# Reading a Nanobody Interface, One Change at a Time

Target, a DUF1878 domain-containing protein from Bacillaceae: MEDIIKRLEMLEYHQQLLIQMVDKNRHEFDWLIIKNRLTKEETAEFFELCEELNKKYQEQKADGFVFHVPLFQEFEKRLHSKLDCKEVIAACIKQGLYKELMIQLYKNLSN

Starting nanobody (VHH), numbered sequentially like the target: DVQLVESGGGVVQPGGSLRLSCVASGYILSFVLMGWYRQAPGKEREKVAHIFTGGVTSYADSAKGRFTISRDESKNTVYLQMNSLRPEDTAAYYCRAGARDTGPDYWGQGTLVTVSS

In silico complex, binder last:
Amino acid sequence: MEDIIKRLEMLEYHQQLLIQMVDKNRHEFDWLIIKNRLTKEETAEFFELCEELNKKYQEQKADGFVFHVPLFQEFEKRLHSKLDCKEVIAACIKQGLYKELMIQLYKNLSN
Amino acid sequence: DVQLVESGGGVVQPGGSLRLSCVASGYILSFVLMGWYRQAPGKEREKVAHIFTGGVTSYADSAKGRFTISRDESKNTVYLQMNSLRPEDTAAYYCRAGARDTGPDYWGQGTLVTVSS
């Protein structure tokens, strides 16, 4: 028990040091995962959401008409509460994850 | 262009194991997703497992606890370790790779898995 706790504390300390050493400009999405403490399972849920919406986007694009507002509304509704919608869309665009989809979702980021 | 070649299919008894391999070749691009799908006769192709960038995995309910997807990035190879096989797992198994940007998915030709009682 105590050995596990010491191990976790050491790993958290090493993680903090590594974060200070990383060039975050090419890892914007990965940084959001770390900063917001998403688990692998929560991250998988995000990627599966992106896959589902990307499939819908591609089908609409093939039909020649994209309903970007409904796509955004579904993304916003299903996005894990640990992630900010604007931040994650921007990070995915910068890191090249589902970029075409995220550009469509970006159109709805107004305040 | 990218080509996906599956191997490791075959005939196995219920409760047995198989390991499927999929080697990606051509101009190797960074993929957001590699995965395994299967199609039994008369049924639609269904997801079995995905592995995303960063090693994040997801499984269909039918595969959880029995199948393990993994990737060897040095060999551009994705694996599906299938344990505790059942007759219901009989299908053609297909490898899929999805590019980081929107584009066509890449699919292998498939490898047949038969679980005979």

Every structure here is a computer model, and whether a change strengthens, weakens or preserves binding is likewise a computed judgement, not a measurement.

## Gly55→Asn with Pro104→Val

Two changes arrive together. In the binder's CDR2, Gly55 only grazes the target's Lys40; in CDR3, Pro104 has no steady target contact. What might a polar side chain at one site and a small greasy one at the other do?

Prediction: the modelled interface improves, and this variant becomes the running best, carrying both changes forward. Asn55 still just brushes Lys40, while Val104 lightly touches the target's Gln58. Nearby, Val56 now packs on Phe47 and Asp101 gains a backbone-to-backbone hydrogen bond with Lys99. These contacts cannot tell us which change deserves the credit.

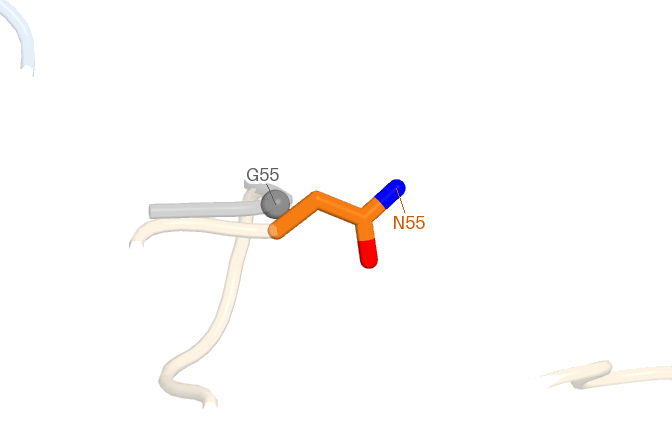
Close-up of Gly55→Asn, with the old side chain in gray and the new one in orange; target residues would be blue, but none is close enough to be drawn. Here and below, any dashes link polar atoms that lie close in one sampled model; the text counts only contacts that most of the models share.

## Val32→Ala

Val32, in CDR1, rests against the target's Tyr98. Alanine is also nonpolar, but smaller. Does the trimmed side chain do the same job?

Prediction: the interface deteriorates, so Val32 stays. Ala32 still meets Tyr98, so the contact survives in kind. The likely loss is in amount: a smaller side chain offers less nonpolar surface to the aromatic ring.

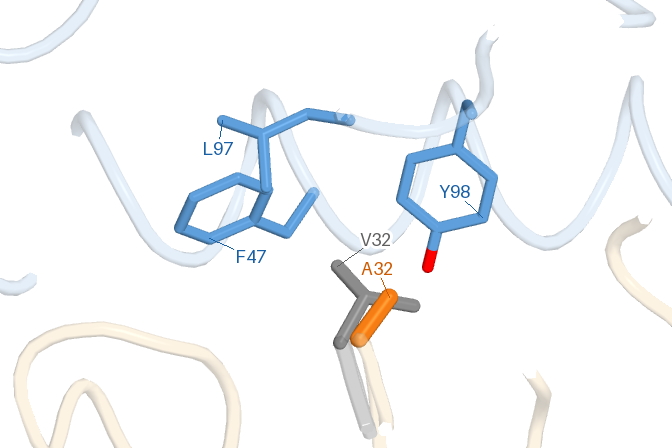
Close-up of Val32→Ala, with the target's Phe47, Leu97 and Tyr98.

## Phe52→Val with Thr53→Ile

These CDR2 neighbors both lean on the target's Phe47, and Phe52 also covers Glu48. The variant swaps an aromatic ring for a small branched side chain, and a polar threonine for a greasier isoleucine. Can the pair still hold this patch?

Prediction: affinity decreases sharply, and the running best is unchanged. The model no longer settles on a trustworthy placement, so the new contacts cannot be read. Losing the aromatic ring that faces Phe47 is a plausible cause, but the two changes came together and this variant cannot separate them.

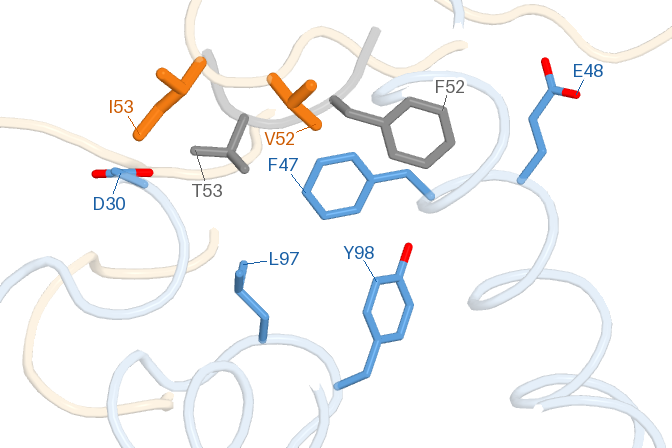
Close-up of Phe52→Val and Thr53→Ile, with the target's Asp30, Phe47, Glu48, Leu97 and Tyr98.

## Gly103→Ala

Gly103, in CDR3, has no side chain, yet its backbone hydrogen-bonds to the target's Asn54. What does a single added methyl group do here?

Prediction: the modelled interface deteriorates, and glycine is kept. Ala103 merely skims Gln58 and Glu100, the bond to Asn54 is gone, and neighboring Asp101 no longer packs on Lys99. The probable reason is that a methyl group cannot form a hydrogen bond to make up for the one lost.

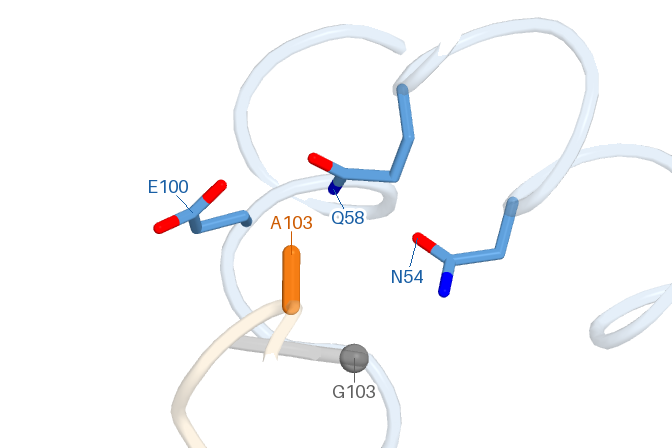
Close-up of Gly103→Ala, with the target's Asn54, Gln58 and Glu100.

## Val32→Leu with Asp101→Lys

Val32 again sits on Tyr98. Asp101, in CDR3, packs on the target's Lys99 and shares backbone-to-backbone hydrogen bonds with Lys99 and Glu100. One change enlarges a nonpolar side chain; the other reverses a charge. How do they fare together?

Prediction: affinity drops by a large margin, and neither change is adopted. Leu32 keeps its place against Tyr98, but Lys101 has only slight contact with Lys99 and Glu100, and the backbone bonds disappear. Placing a positive charge near the positive Lys99 may well hurt, although the pairing leaves the share of each change unsettled.

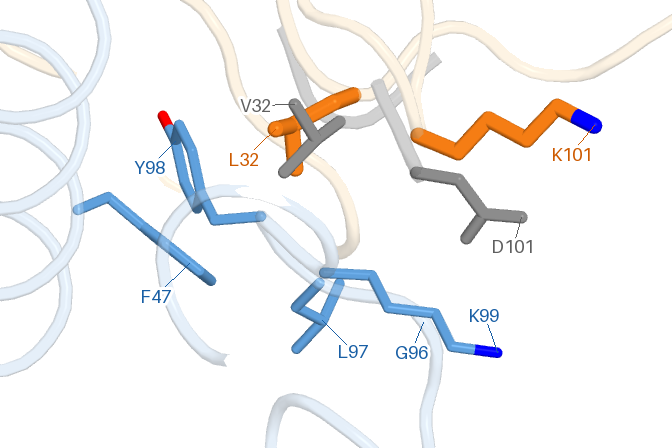
Close-up of Asp101→Lys and Val32→Leu, with the target's Phe47, Gly96, Leu97, Tyr98 and Lys99.

## Phe52→Leu

Now Phe52 changes alone. It packs on the target's Phe47 and Glu48. Leucine is nonpolar and fairly large, but not aromatic. Is greasiness enough?

Prediction: the interface deteriorates badly, and Phe52 remains. Once more the model gives no placement firm enough to read contacts from. The inference is that this site needs the flat aromatic surface of phenylalanine, which leucine lacks.

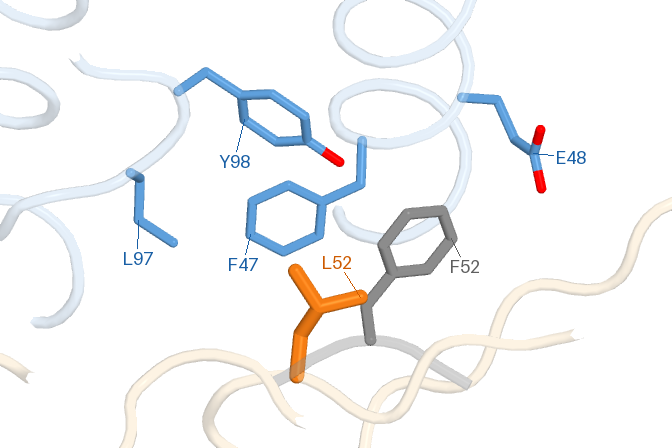
Close-up of Phe52→Leu, with the target's Phe47, Glu48, Leu97 and Tyr98.

## Gly98→Ser

Gly98, in CDR3, makes no steady contact with the target. Serine adds a small polar group. Does an idle position have something to offer?

Prediction: the modelled interface improves, and Ser98 joins the running best. It makes only light contact with the target's Glu51, while the binder's Asp105 no longer sits close to that same acidic residue. Easing this like-charge proximity may help, but the contacts are too slight to explain the gain fully.

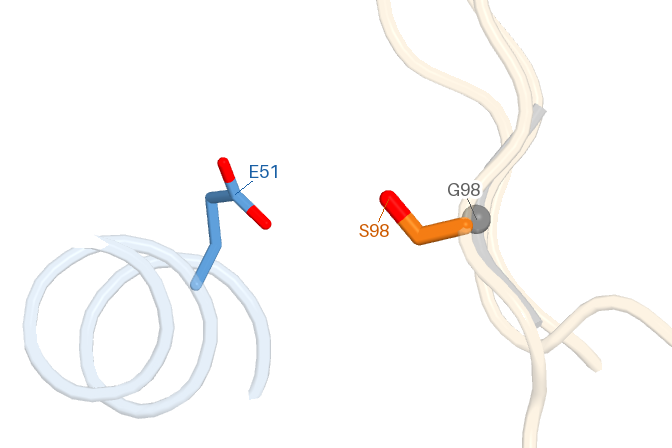
Close-up of Gly98→Ser, with the target's Glu51.

## Arg100→Lys

The side chain of Arg100, in CDR3, hydrogen-bonds to the backbone of the target's Gln95 and Gly96, and its own backbone pairs with that of Tyr98. Lysine keeps the positive charge. Does it keep the function?

Prediction: affinity holds about level, so the running best stays as it was. Lys100 gives up the side-chain hydrogen bonds but packs on Gly96 and Leu97, and the backbone pairing with Tyr98 persists. That new packing and the surviving backbone bond probably offset the loss.

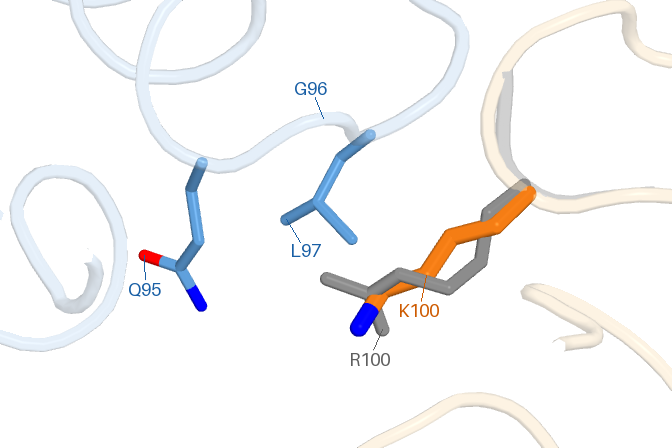
Close-up of Arg100→Lys, with the target's Gln95, Gly96 and Leu97.

## Ser58→Tyr with Ser98→Ala

Ser58, in CDR2, packs on the target's Glu48 and hydrogen-bonds to it. Ser98 grazes Glu51. Here the first becomes large and aromatic, and the second loses its hydroxyl. What should we expect?

Prediction: the interface deteriorates heavily, and both serines stay. Tyr58 still packs on Glu48 but without the hydrogen bond; Ala98 has no steady contact, and Asp105 is again near Glu51. The lost hydrogen bond is a reasonable suspect, though the blame cannot be divided between the two changes.

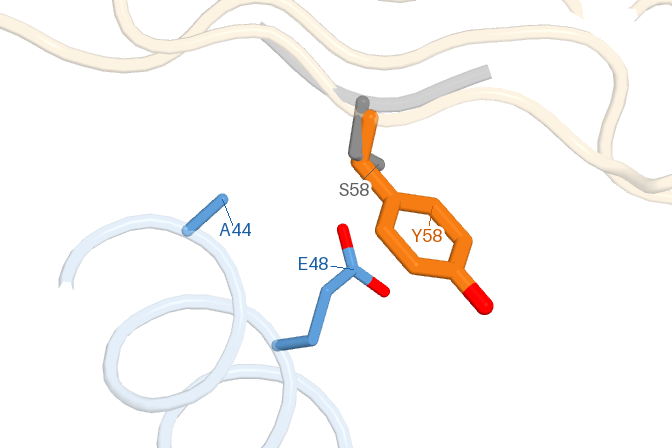
Close-up of Ser58→Tyr, with the target's Ala44 and Glu48.

## Phe52→Leu, now beside Ser98

The earlier change returns on a running best that now carries Ser98. Phe52 still packs on Phe47 and Glu48. Does the new background make leucine acceptable?

Prediction: no, affinity again falls far below that of the running best, which keeps Phe52. The model still finds no dependable placement. Seeing the same result in both backgrounds supports the inference that an aromatic ring matters here.

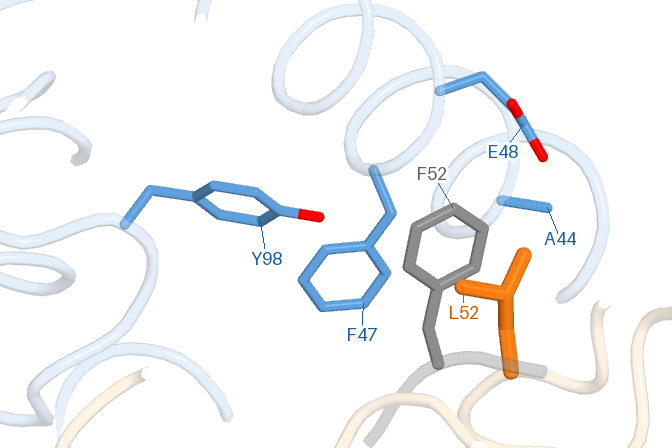
Close-up of Phe52→Leu in the later background, with the target's Ala44, Phe47, Glu48 and Tyr98.

## Arg96→Tyr

Arg96, in CDR3, forms a salt bridge with the target's Glu51 but also lies near the positively charged Lys55. Tyrosine removes the charge and brings a ring with a hydroxyl. Is the salt bridge essential?

Prediction: the modelled interface neither gains nor loses appreciably, and Arg96 is retained. Tyr96 packs on Glu51 and hydrogen-bonds to it, while the binder's Tyr37 gains a hydrogen bond to Lys55. A polar contact with Glu51 seems able to stand in for the charged one.

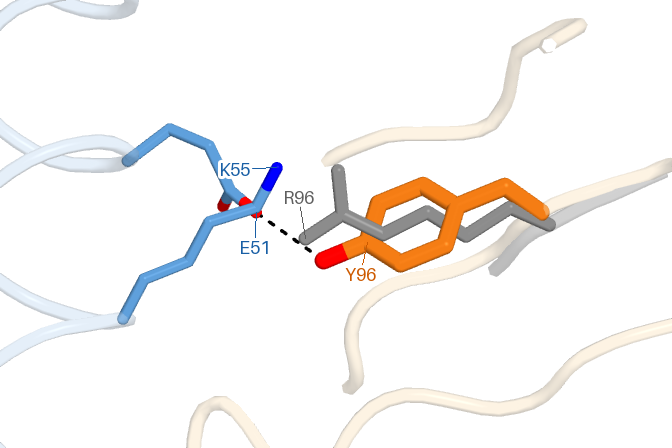
Close-up of Arg96→Tyr, with the target's Glu51 and Lys55.

## His50→Lys with Arg96→Ser

His50, in CDR2, hydrogen-bonds to the target's Glu48, and Arg96 bridges to Glu51. The variant puts a full positive charge at the first site and a short polar side chain at the second. Does the trade balance?

Prediction: affinity decreases greatly, and neither change is kept. Lys50 does form a salt bridge with Glu48, but Ser96 has no steady contact, leaving Glu51 without its partner. That loss may outweigh the new bridge, although the changes were not tested apart.

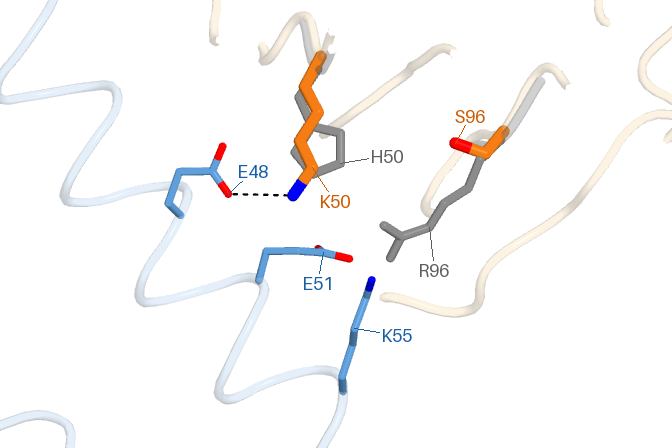
Close-up of His50→Lys and Arg96→Ser, with the target's Glu48, Glu51 and Lys55.

## Ser58→Arg

Ser58 returns, still packing on Glu48 and hydrogen-bonded to it. Arginine is long and positive, facing a negative residue. Does opposite charge win out?

Prediction: the interface deteriorates, and Ser58 holds its place. Arg58 packs on Glu48 without the hydrogen bond, and the whole binding pose shifts: Thr53 and Val56 both lose their packing on Phe47. The larger side chain probably does not fit here without disturbing its neighbors.

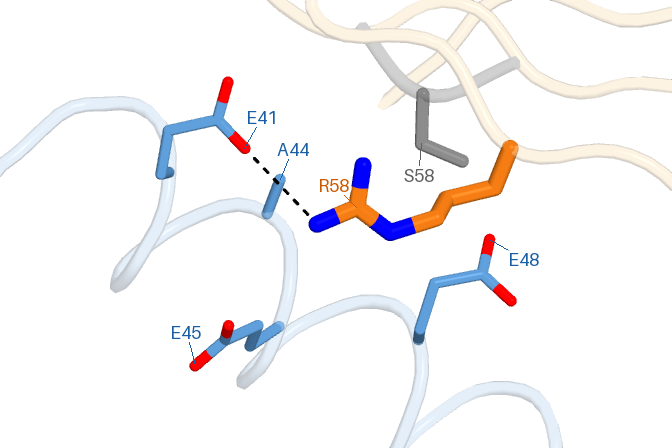
Close-up of Ser58→Arg, with the target's Glu41, Ala44, Glu45 and Glu48.

## Val56→Ile

Val56, in CDR2, packs on the target's Lys40, Thr43, Ala44 and Phe47. Isoleucine is a slightly larger relative. Does the extra carbon buy anything?

Prediction: affinity is essentially unchanged, and valine stays. Ile56 packs on the same four residues, which fits the result: similar shape, similar chemistry, same neighbors.

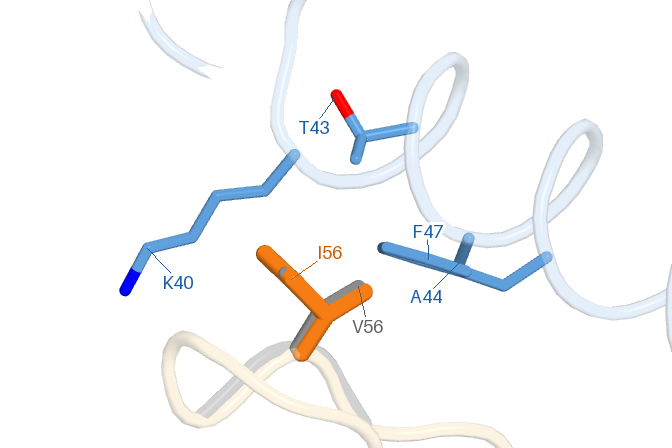
Close-up of Val56→Ile, with the target's Lys40, Thr43, Ala44 and Phe47.

## Gly103→Asp

Gly103's backbone still hydrogen-bonds to Asn54. This time the newcomer is acidic and can form hydrogen bonds of its own. Is that a better bargain than a methyl group?

Prediction: the interface comes out roughly even with the running best, which keeps glycine. Asp103 loses the Asn54 bond, but it packs on Tyr98 and its side chain hydrogen-bonds to the backbone of Lys99 and Glu100. These gains likely offset the loss, along with the cost of sitting near the like-charged Glu100.

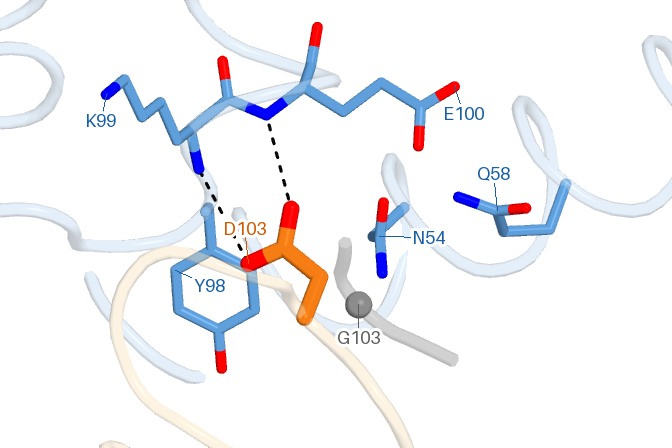
Close-up of Gly103→Asp, with the target's Asn54, Gln58, Tyr98, Lys99 and Glu100.

## Asp101→Gly

Asp101 packs on Lys99 and holds backbone-to-backbone hydrogen bonds with Lys99 and Glu100. Glycine deletes the side chain. How much was it contributing?

Prediction: the modelled interface deteriorates, and Asp101 is kept. Gly101 preserves both backbone bonds but not the packing on Lys99. An acidic side chain beside a positive residue is probably worth having.

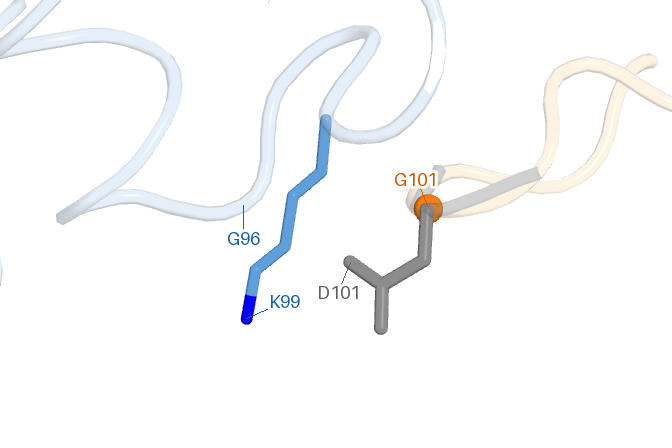
Close-up of Asp101→Gly, with the target's Gly96 and Lys99.

## Asn55→Asp

Asn55, carried since the first variant, now hydrogen-bonds through its backbone to the target's Lys40. Aspartate is similar in size but negatively charged. Does charge help opposite a lysine?

Prediction: affinity stays about where it was, so Asn55 remains. Asp55 barely reaches Lys40, and the backbone bond is lost. Any benefit from opposite charges may simply cancel that loss.

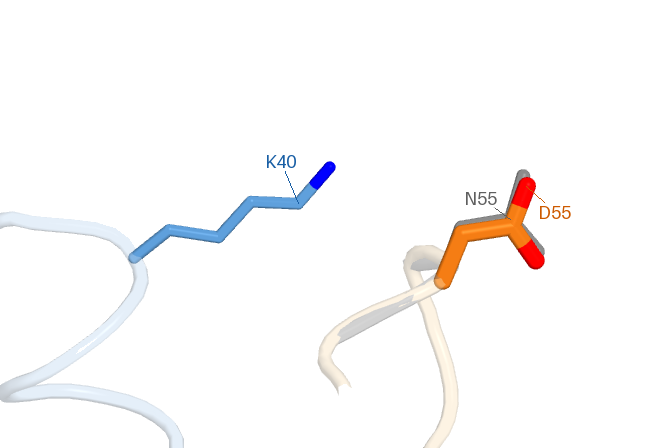
Close-up of Asn55→Asp, with the target's Lys40.

## The final design

The overall best is the variant that added Ser98 to Asn55 and Val104: DVQLVESGGGVVQPGGSLRLSCVASGYILSFVLMGWYRQAPGKEREKVAHIFTGNVTSYADSAKGRFTISRDESKNTVYLQMNSLRPEDTAAYYCRASARDTGVDYWGQGTLVTVSS

Its predicted affinity is far above that of the starting design, and its modelled interface is confident.

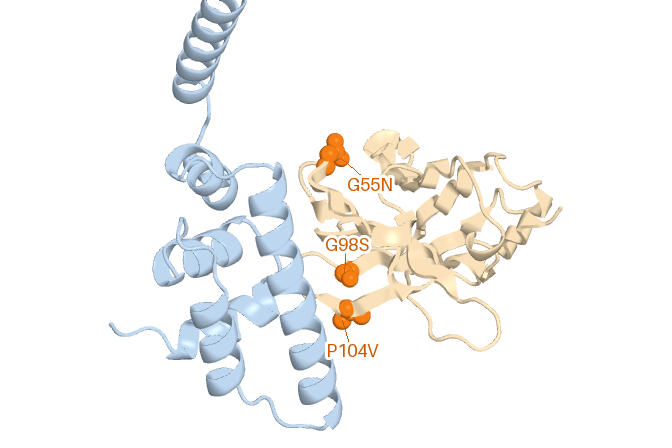
The whole final complex, target in pale blue and binder in pale orange, with the side chains that differ from the start as orange spheres.

## What this target wants from a binder

The predictions favor an aromatic side chain at binder position 52, against the target's Phe47 and Glu48; leucine fails there twice. Beside it, position 56 suits a branched nonpolar residue, valine or isoleucine alike. Position 32 favors valine over the smaller alanine against Tyr98, while leucine was tried only alongside another change.

The target's acidic pair, Glu48 and Glu51, calls for polar or positive partners. Small Ser58 is favored at Glu48, where arginine does worse and tyrosine fails in company with another change. At position 96, arginine or tyrosine can serve Glu51; serine looks poor, though it too was tested in a pair.

Along the target's 95–100 stretch, the predictions favor Asp101 beside Lys99, with either arginine or lysine at position 100. Position 103 accepts glycine or aspartate, but not alanine. Ser98 helps on its own, whereas Asn55 and Val104 helped as a pair, their separate shares unknown; aspartate does equally well at 55.

What to avoid, then, is trimming the nonpolar contacts, crowding position 58, or giving up a hydrogen bond or charged contact without a replacement.